Q: How does a small helical binder grip a surface where greasy side chains lie right beside charged ones? The target is a four helix bundle protein.

Target sequence: MAETELQVILKSMELAEHTLRLTSNCNHYPKKYRFSLVDKMQNKCLGIYESLMEANRTDIRNYKRDRLELQTKAITYCDEMLFYIELSMKLNIINTKSMEYWSKMVKDIKHMAIAWRKKDKDR

Starting minibinder: MRRVLRMIIRMLRVAIRVARDMRDPRLRSRLVREMERRFAALKADIQRDADDPALLDEIRALERELERVRRS

The two are predicted to dock like this:
């Protein structure tokens, strides 16, 4: 339980840093995408991180529903993030290898968040 | 670059609060150690690319908070 929470935290920090650095680089993401695609991707990766951190700090005894909702929010944001990563590849902003690496990070977080939510739901 | 660094600093500040609340001392130590590595990397980035004394001071203040968590 606590080990899984640590892993999802560390992975979500890694994802957020990767995303922020990559999408802020004008050699990769042209300015024309800044207030559309880039802004959405940065908000989603930070949203994943923040929702999971808030879920970790939300007391399961007294606020179980709120905790589960935060985990669901993170899972939803993972799906949205996967869409934006794939779109970045389709727009030729990133190559297939970069898309696969980035998507792997998001999928790992999503699967850990699903497992975490299931364990919390059964408590 | 500076905006990215501030956003990363914000994330690490939140993580200090999580580490402080973590009851398992072994897991807390692992999170603290990972955060120490990330603060060191940020300082290197700032010294190389930005040379921003205010950002360095902010990171050093967060490192002091993290050290208090490590010793508690």
């Amino acid at each position: 339980m606590a080990e899984t929470e640590l892993q999802v935290i560390l992975k979500s920090m890694e994802l957020a840093e990767h995303t922020l650095r990559l999408t802020s680089n004008c050699n990769h993401y042209p300015k024309k995408y800044r207030f559309s695609l880039v802004d959405k991707m940065q908000n989603k990766c930070l949203g994943i991180y923040e929702s999971l951190m808030e879920a970790n700090r939300t007391d399961i005894r007294n606020y179980k529903r709120d905790r589960l909702e935060l985990q669901t929010k993170a899972i939803t944001y993972c799906d949205e993030m996967l869409f934006y990563i794939e779109l970045s590849m389709k727009l030729n902003i990133i190559n297939t290898k970069s898309m696969e690496y980035w998507s792997k990070m998001v999928k790992d977080i999503k699967h850990m968040a699903i497992a975490w939510r299931k364990k919390d739901k059964d408590r | 670059m500076r905006r990215v660094l501030r956003m990363i600093i914000r994330m690490l500040r939140v993580a200090i609060r999580v580490a402080r609340d973590m009851r398992d001392p072994r897991l807390r130590s692992r999170l603290v150690r990972e955060m120490e590595r990330r603060f060191a990397a940020l300082k290197a980035d700032i010294q190389r690319d930005a040379d921003d004394p205010a950002l360095l001071d902010e990171i050093r203040a967060l490192e002091r908070e993290l050290e208090r968590v490590r010793r508690s």

A: It has to cover the nonpolar patches while giving nearby charges partners or access to water. Every structure and binding effect here is computed by a prediction model, not measured. Each mutant is compared with the template, the best design so far.

Q: What does p.Arg38Ile do, in the binder's second helix?

A: It is predicted to strengthen binding and becomes the template. Arg38 lies against target Met13 and forms a salt bridge with Glu17, whereas isoleucine only grazes both. Binder Arg3 gains a salt bridge to target Asp39, and binder Leu31 reaches Met13, so the benefit may be indirect.

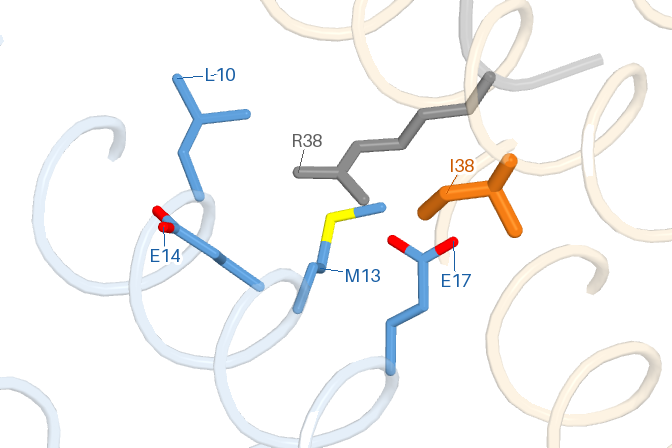
The p.Arg38Ile edit near target Met13 and Glu17, with the old side chain gray, the new one orange and target residues blue. In every panel, a dashed line is a polar contact in that particular model; the text counts only contacts that most of the models share.

Q: And p.Leu31Phe, in the same helix?

A: Binding is predicted to weaken sharply. Leucine touches target Met13, while the ring meets Leu6 and Met53 instead, and binder Ala15 loses its backbone hydrogen bond to Tyr49. The extra bulk may disturb how the helices sit.

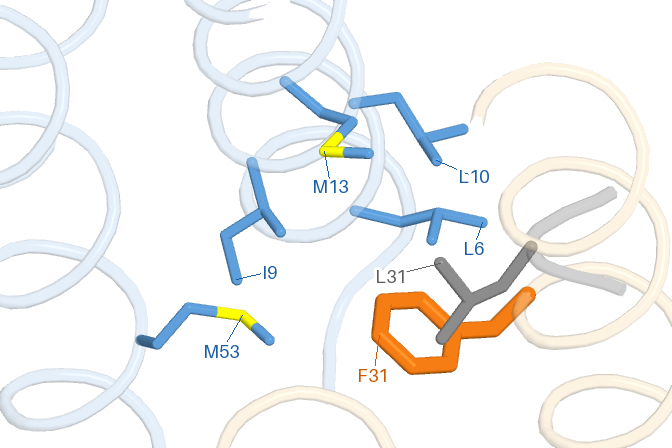
The p.Leu31Phe edit with target Leu6, Met13 and Met53.

Q: What about p.Met7Arg + p.Arg10Glu + p.Val18Lys + p.Arg37Gln?

A: This mutant is predicted to bind far more weakly. In the first helix, Arg7 takes over Arg10's salt bridge to target Glu50 but gives up methionine's contacts with Leu20 and Gln42, and Lys18 hydrogen-bonds to Asn56. In the second, Gln37 drops a salt bridge to Glu17. The binder shifts and loses its hydrogen bonds to Tyr49, perhaps because charges now occupy nonpolar positions.

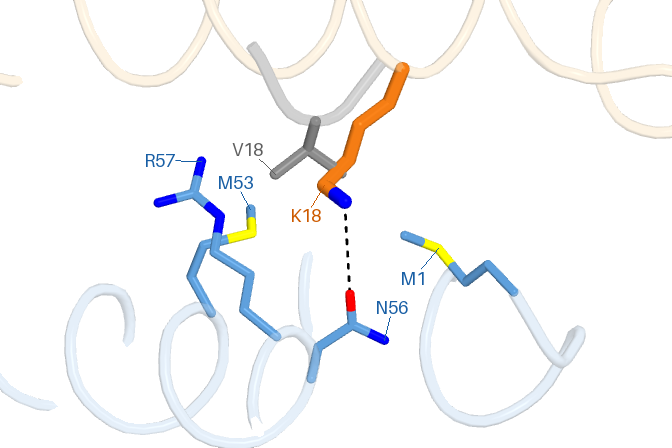
The p.Val18Lys edit with target Met1, Met53 and Asn56.

Q: How does p.Met7Ile + p.Ile8Val + p.Arg10Ile + p.Arg17Pro fare, all in the first helix?

A: It is predicted to impair binding. Ile7 keeps methionine's partners, and positions 8 and 17 remain marginal. Ile10 trades the salt bridge to target Glu50 for contact with Leu46, and binder Asp45 loses its bridge to Arg21. No single edit can be blamed.

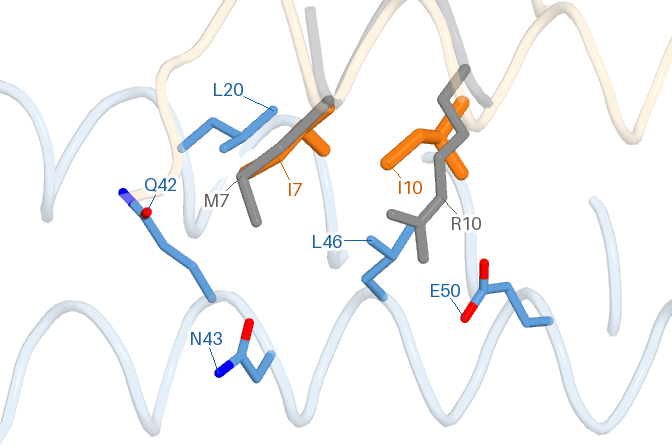
The p.Met7Ile and p.Arg10Ile edits with target Leu20, Leu46 and Glu50.

Q: What happens with p.Ala41Arg, in the second helix?

A: The mutant is predicted to bind more tightly and is the new template. Alanine hardly reaches target Glu17, but arginine lies along it and forms a salt bridge, replacing the one from binder Arg37. That pairing apparently outweighs the nearby positive charge of target Arg21.

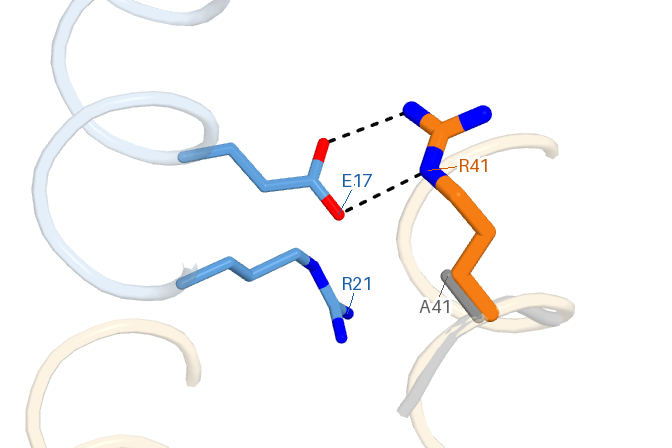
The p.Ala41Arg edit with target Glu17 and Arg21.

Q: And p.Leu27Glu + p.Ile38Arg + p.Asp49Ser + p.Val69Ala?

A: Together they are predicted to weaken binding greatly. In the second helix, Glu27 abandons leucine's contacts with target Glu3 and Leu6 for a hydrogen bond to the Met1 backbone. Arg38 touches Met13 and Glu17 without regaining its salt bridge, and binder positions 49 and 69 make no lasting contact. Uncovering Leu6 is one plausible cost.

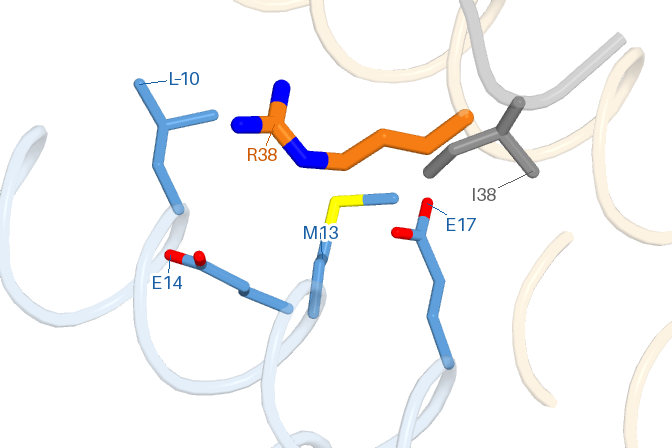
The p.Ile38Arg edit with target Met13 and Glu17.

Q: What of p.Ile8Met + p.Ile38Val + p.Leu42Phe + p.Asp45Asn?

A: They are predicted to impair binding severely. Met8 has no stable contact, Val38 moves from target Glu17 to Met13, and Phe42 reaches Glu17 and Leu20. Asn45 hydrogen-bonds to Glu17 but, being neutral, cannot keep aspartate's salt bridge to Arg21. That loss may matter, though it is not isolated.

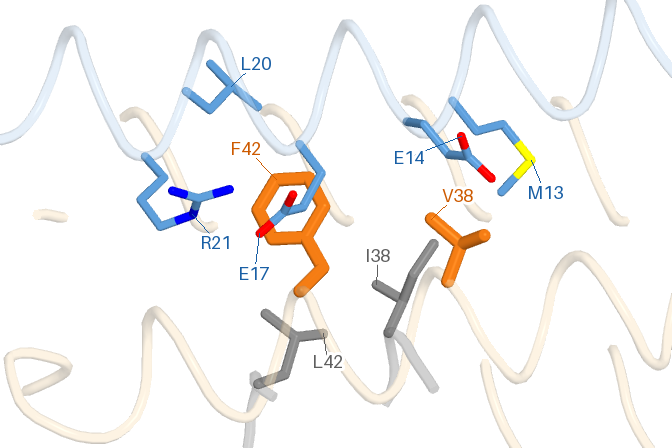
The p.Ile38Val and p.Leu42Phe edits with target Met13, Glu17 and Leu20.

Q: Does p.Ala15Gly, in the first helix, change anything?

A: Predicted binding is essentially unchanged, and the template keeps alanine. The hydrogen bond to target Tyr49 uses the binder's backbone, so glycine makes it too.

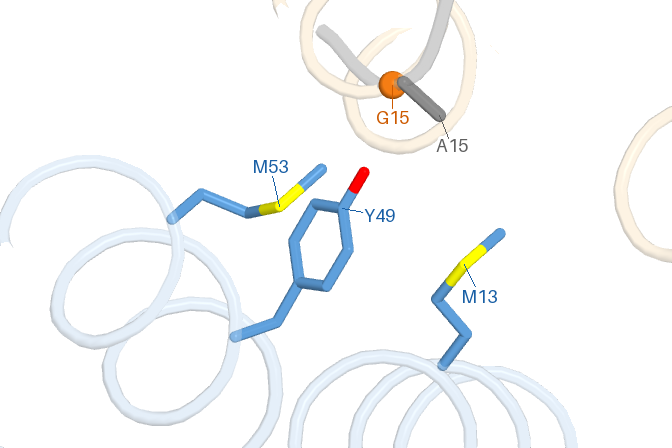
The p.Ala15Gly edit beside target Tyr49.

Q: What about p.Met1Leu + p.Arg10Leu + p.Met22Gly + p.Arg30Ala?

A: Weaker binding is predicted. The binder's first residue contributes little either way, Leu10 loses the salt bridge to target Glu50, and Gly22, in a loop, lets go of target Met1. In the second helix, Ala30 touches Leu10 but surrenders arginine's bridge to Glu3 and contact with Leu6. These losses may add up.

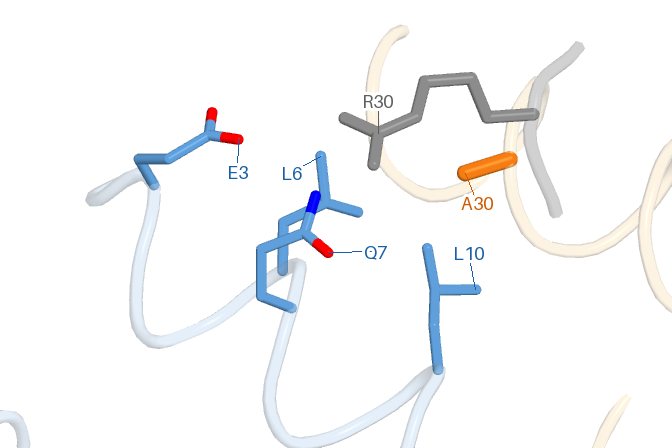
The p.Arg30Ala edit with target Glu3, Leu6 and Leu10.

Q: And p.Met7Ile alone?

A: It is predicted to weaken binding. Isoleucine still meets target Leu20 and Leu46 but no longer Gln42. Methionine's longer, flexible chain probably fits this spot better.

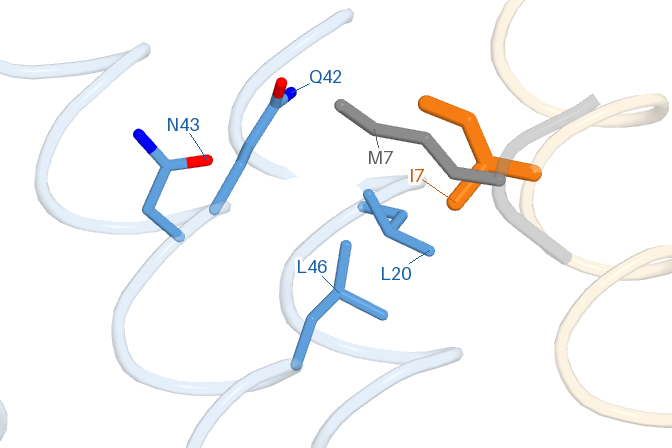
The p.Met7Ile edit with target Leu20, Gln42 and Leu46.

Q: How does p.Arg10Ala + p.Val18Leu + p.Arg60Glu + p.Val69Ala fare?

A: The set is predicted to improve binding, and all four edits enter the template. Leu18 keeps valine's contact with target Met53 and exchanges Arg57 for the nonpolar Met1 and Ile9. Ala10 gives up the Glu50 salt bridge, while positions 60 and 69, in the third helix, stay off the interface. Leucine's longer reach is a plausible explanation, but it is never tested alone.

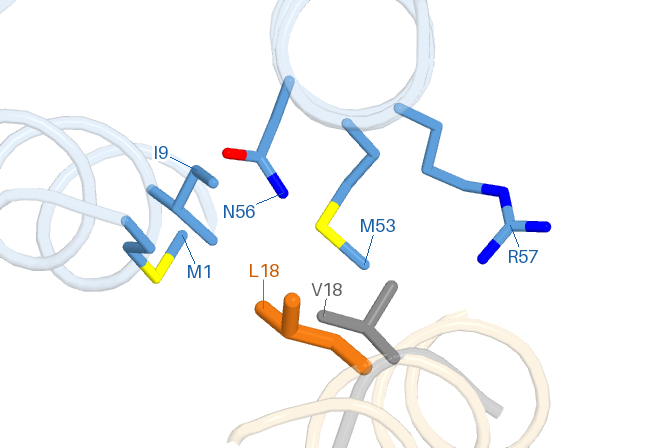
The p.Val18Leu edit with target Met1, Ile9 and Met53.

Q: What does p.Glu34Val do, in the second helix?

A: It is predicted to impair binding markedly. Both side chains touch target Leu10, but binder Arg30 loses contact with Leu6 and Leu10, and Met22 with target Met1. Glutamate may hold Arg30 in place from one turn away, and valine also favors helices less.

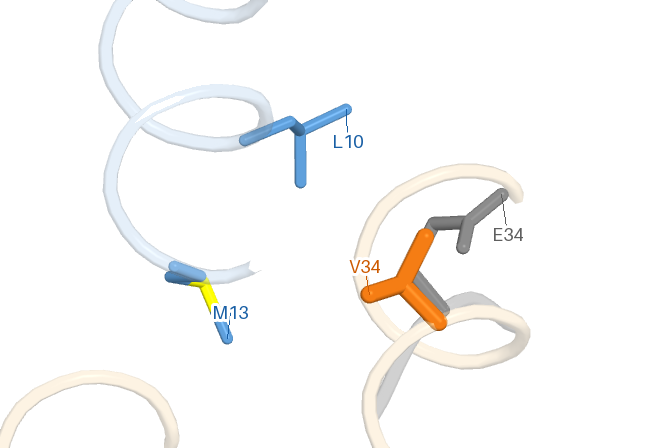
The p.Glu34Val edit with target Leu10 and Met13.

Q: What about p.Leu31Phe on this template?

A: It is predicted to bind more weakly. The ring adds target Leu10 and Met13 to leucine's Leu6 contact, but binder Arg30 leaves Leu10, Ile38 leaves Glu17, and Arg3 loses a hydrogen bond to Gln42. Again, bulk seems to unsettle other contacts.

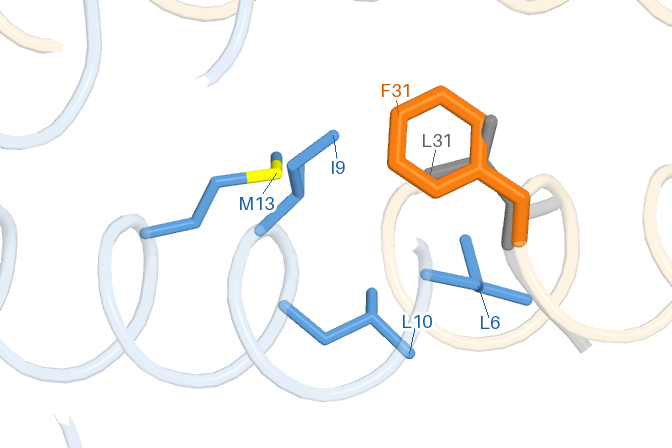
The p.Leu31Phe edit with target Leu6, Leu10 and Met13.

Q: And p.Met11Leu + p.Arg17Glu + p.Arg26Tyr + p.Arg41Tyr?

A: This mutant is predicted to bind much more weakly, and the model cannot place it reliably, so its contacts are unknown. In the template, first-helix Met11 rests against target Met13 and Tyr49, while Arg26 and Arg41 pair with Glu3 and Glu17. Tyrosine cannot form those salt bridges, which may contribute.

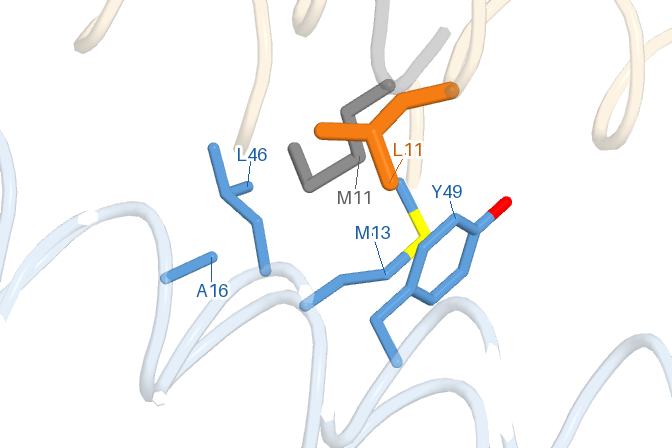
The p.Met11Leu edit with target Met13 and Tyr49.

Q: What does p.Arg17Pro do by itself?

A: Binding is predicted to stay about the same, and arginine remains. Neither residue holds the target. Proline usually strains a helix, and binder Ala15 does lose its contacts with target Met13 and Tyr49, so the contacts don't explain this tolerance.

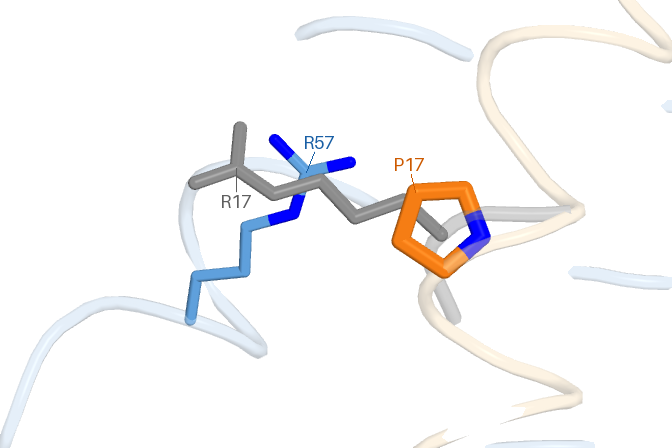
The p.Arg17Pro edit near target Arg57.

Q: And p.Arg41Ala?

A: The reversal is predicted to weaken binding substantially. Alanine is too short and uncharged to keep the salt bridge to target Glu17, which supports that pairing as the reason for arginine's earlier gain.

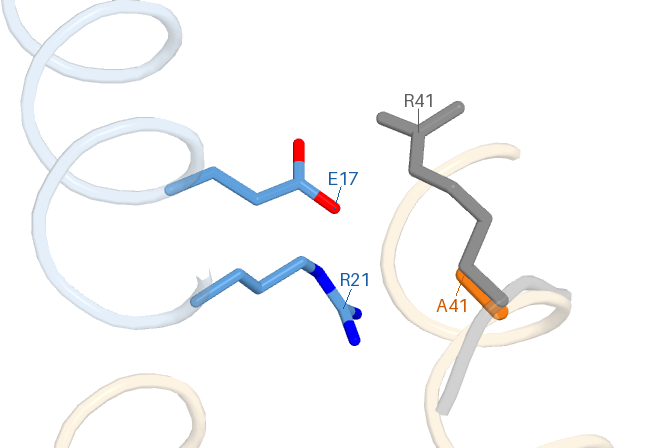
The p.Arg41Ala edit with target Glu17 and Arg21.

Q: Which design comes out best?

A: The one carrying p.Arg10Ala + p.Val18Leu + p.Arg38Ile + p.Ala41Arg + p.Arg60Glu + p.Val69Ala. It is predicted to bind far more tightly than the starting design, with a confidently modelled interface.

Its sequence: MRRVLRMIIAMLRVAIRLARDMRDPRLRSRLVREMERIFARLKADIQRDADDPALLDEIEALERELERARRS

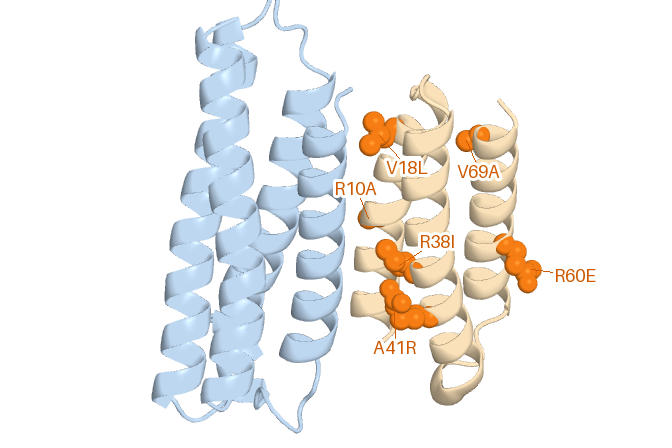
The final complex, with the target pale blue, the binder pale orange and side chains that differ from the start as orange spheres.

Q: So what does this target want from a binder?

A: The predictions favor a nonpolar core edged with matched charges. On the binder's first helix, Met7 covers target Leu20, Met11 and Val14 meet Tyr49, and Leu18 reaches Ile9 and Met53. The backbone at 11 and 15 hydrogen-bonds to Tyr49. On the second helix, Leu27 and Leu31 cover target Leu6, Glu34 meets Leu10, and isoleucine is preferred to arginine at 38.

Among the charges, binder Arg41 facing target Glu17 has the clearest support. Arg26 and Arg30 pair with target Glu3, and Asp45 with Arg21, though these are edited only in combinations.

The predictions disfavor isoleucine at 7, phenylalanine at 31, valine at 34 and alanine at 41 and, less certainly, charges at the nonpolar positions 7, 18 and 27.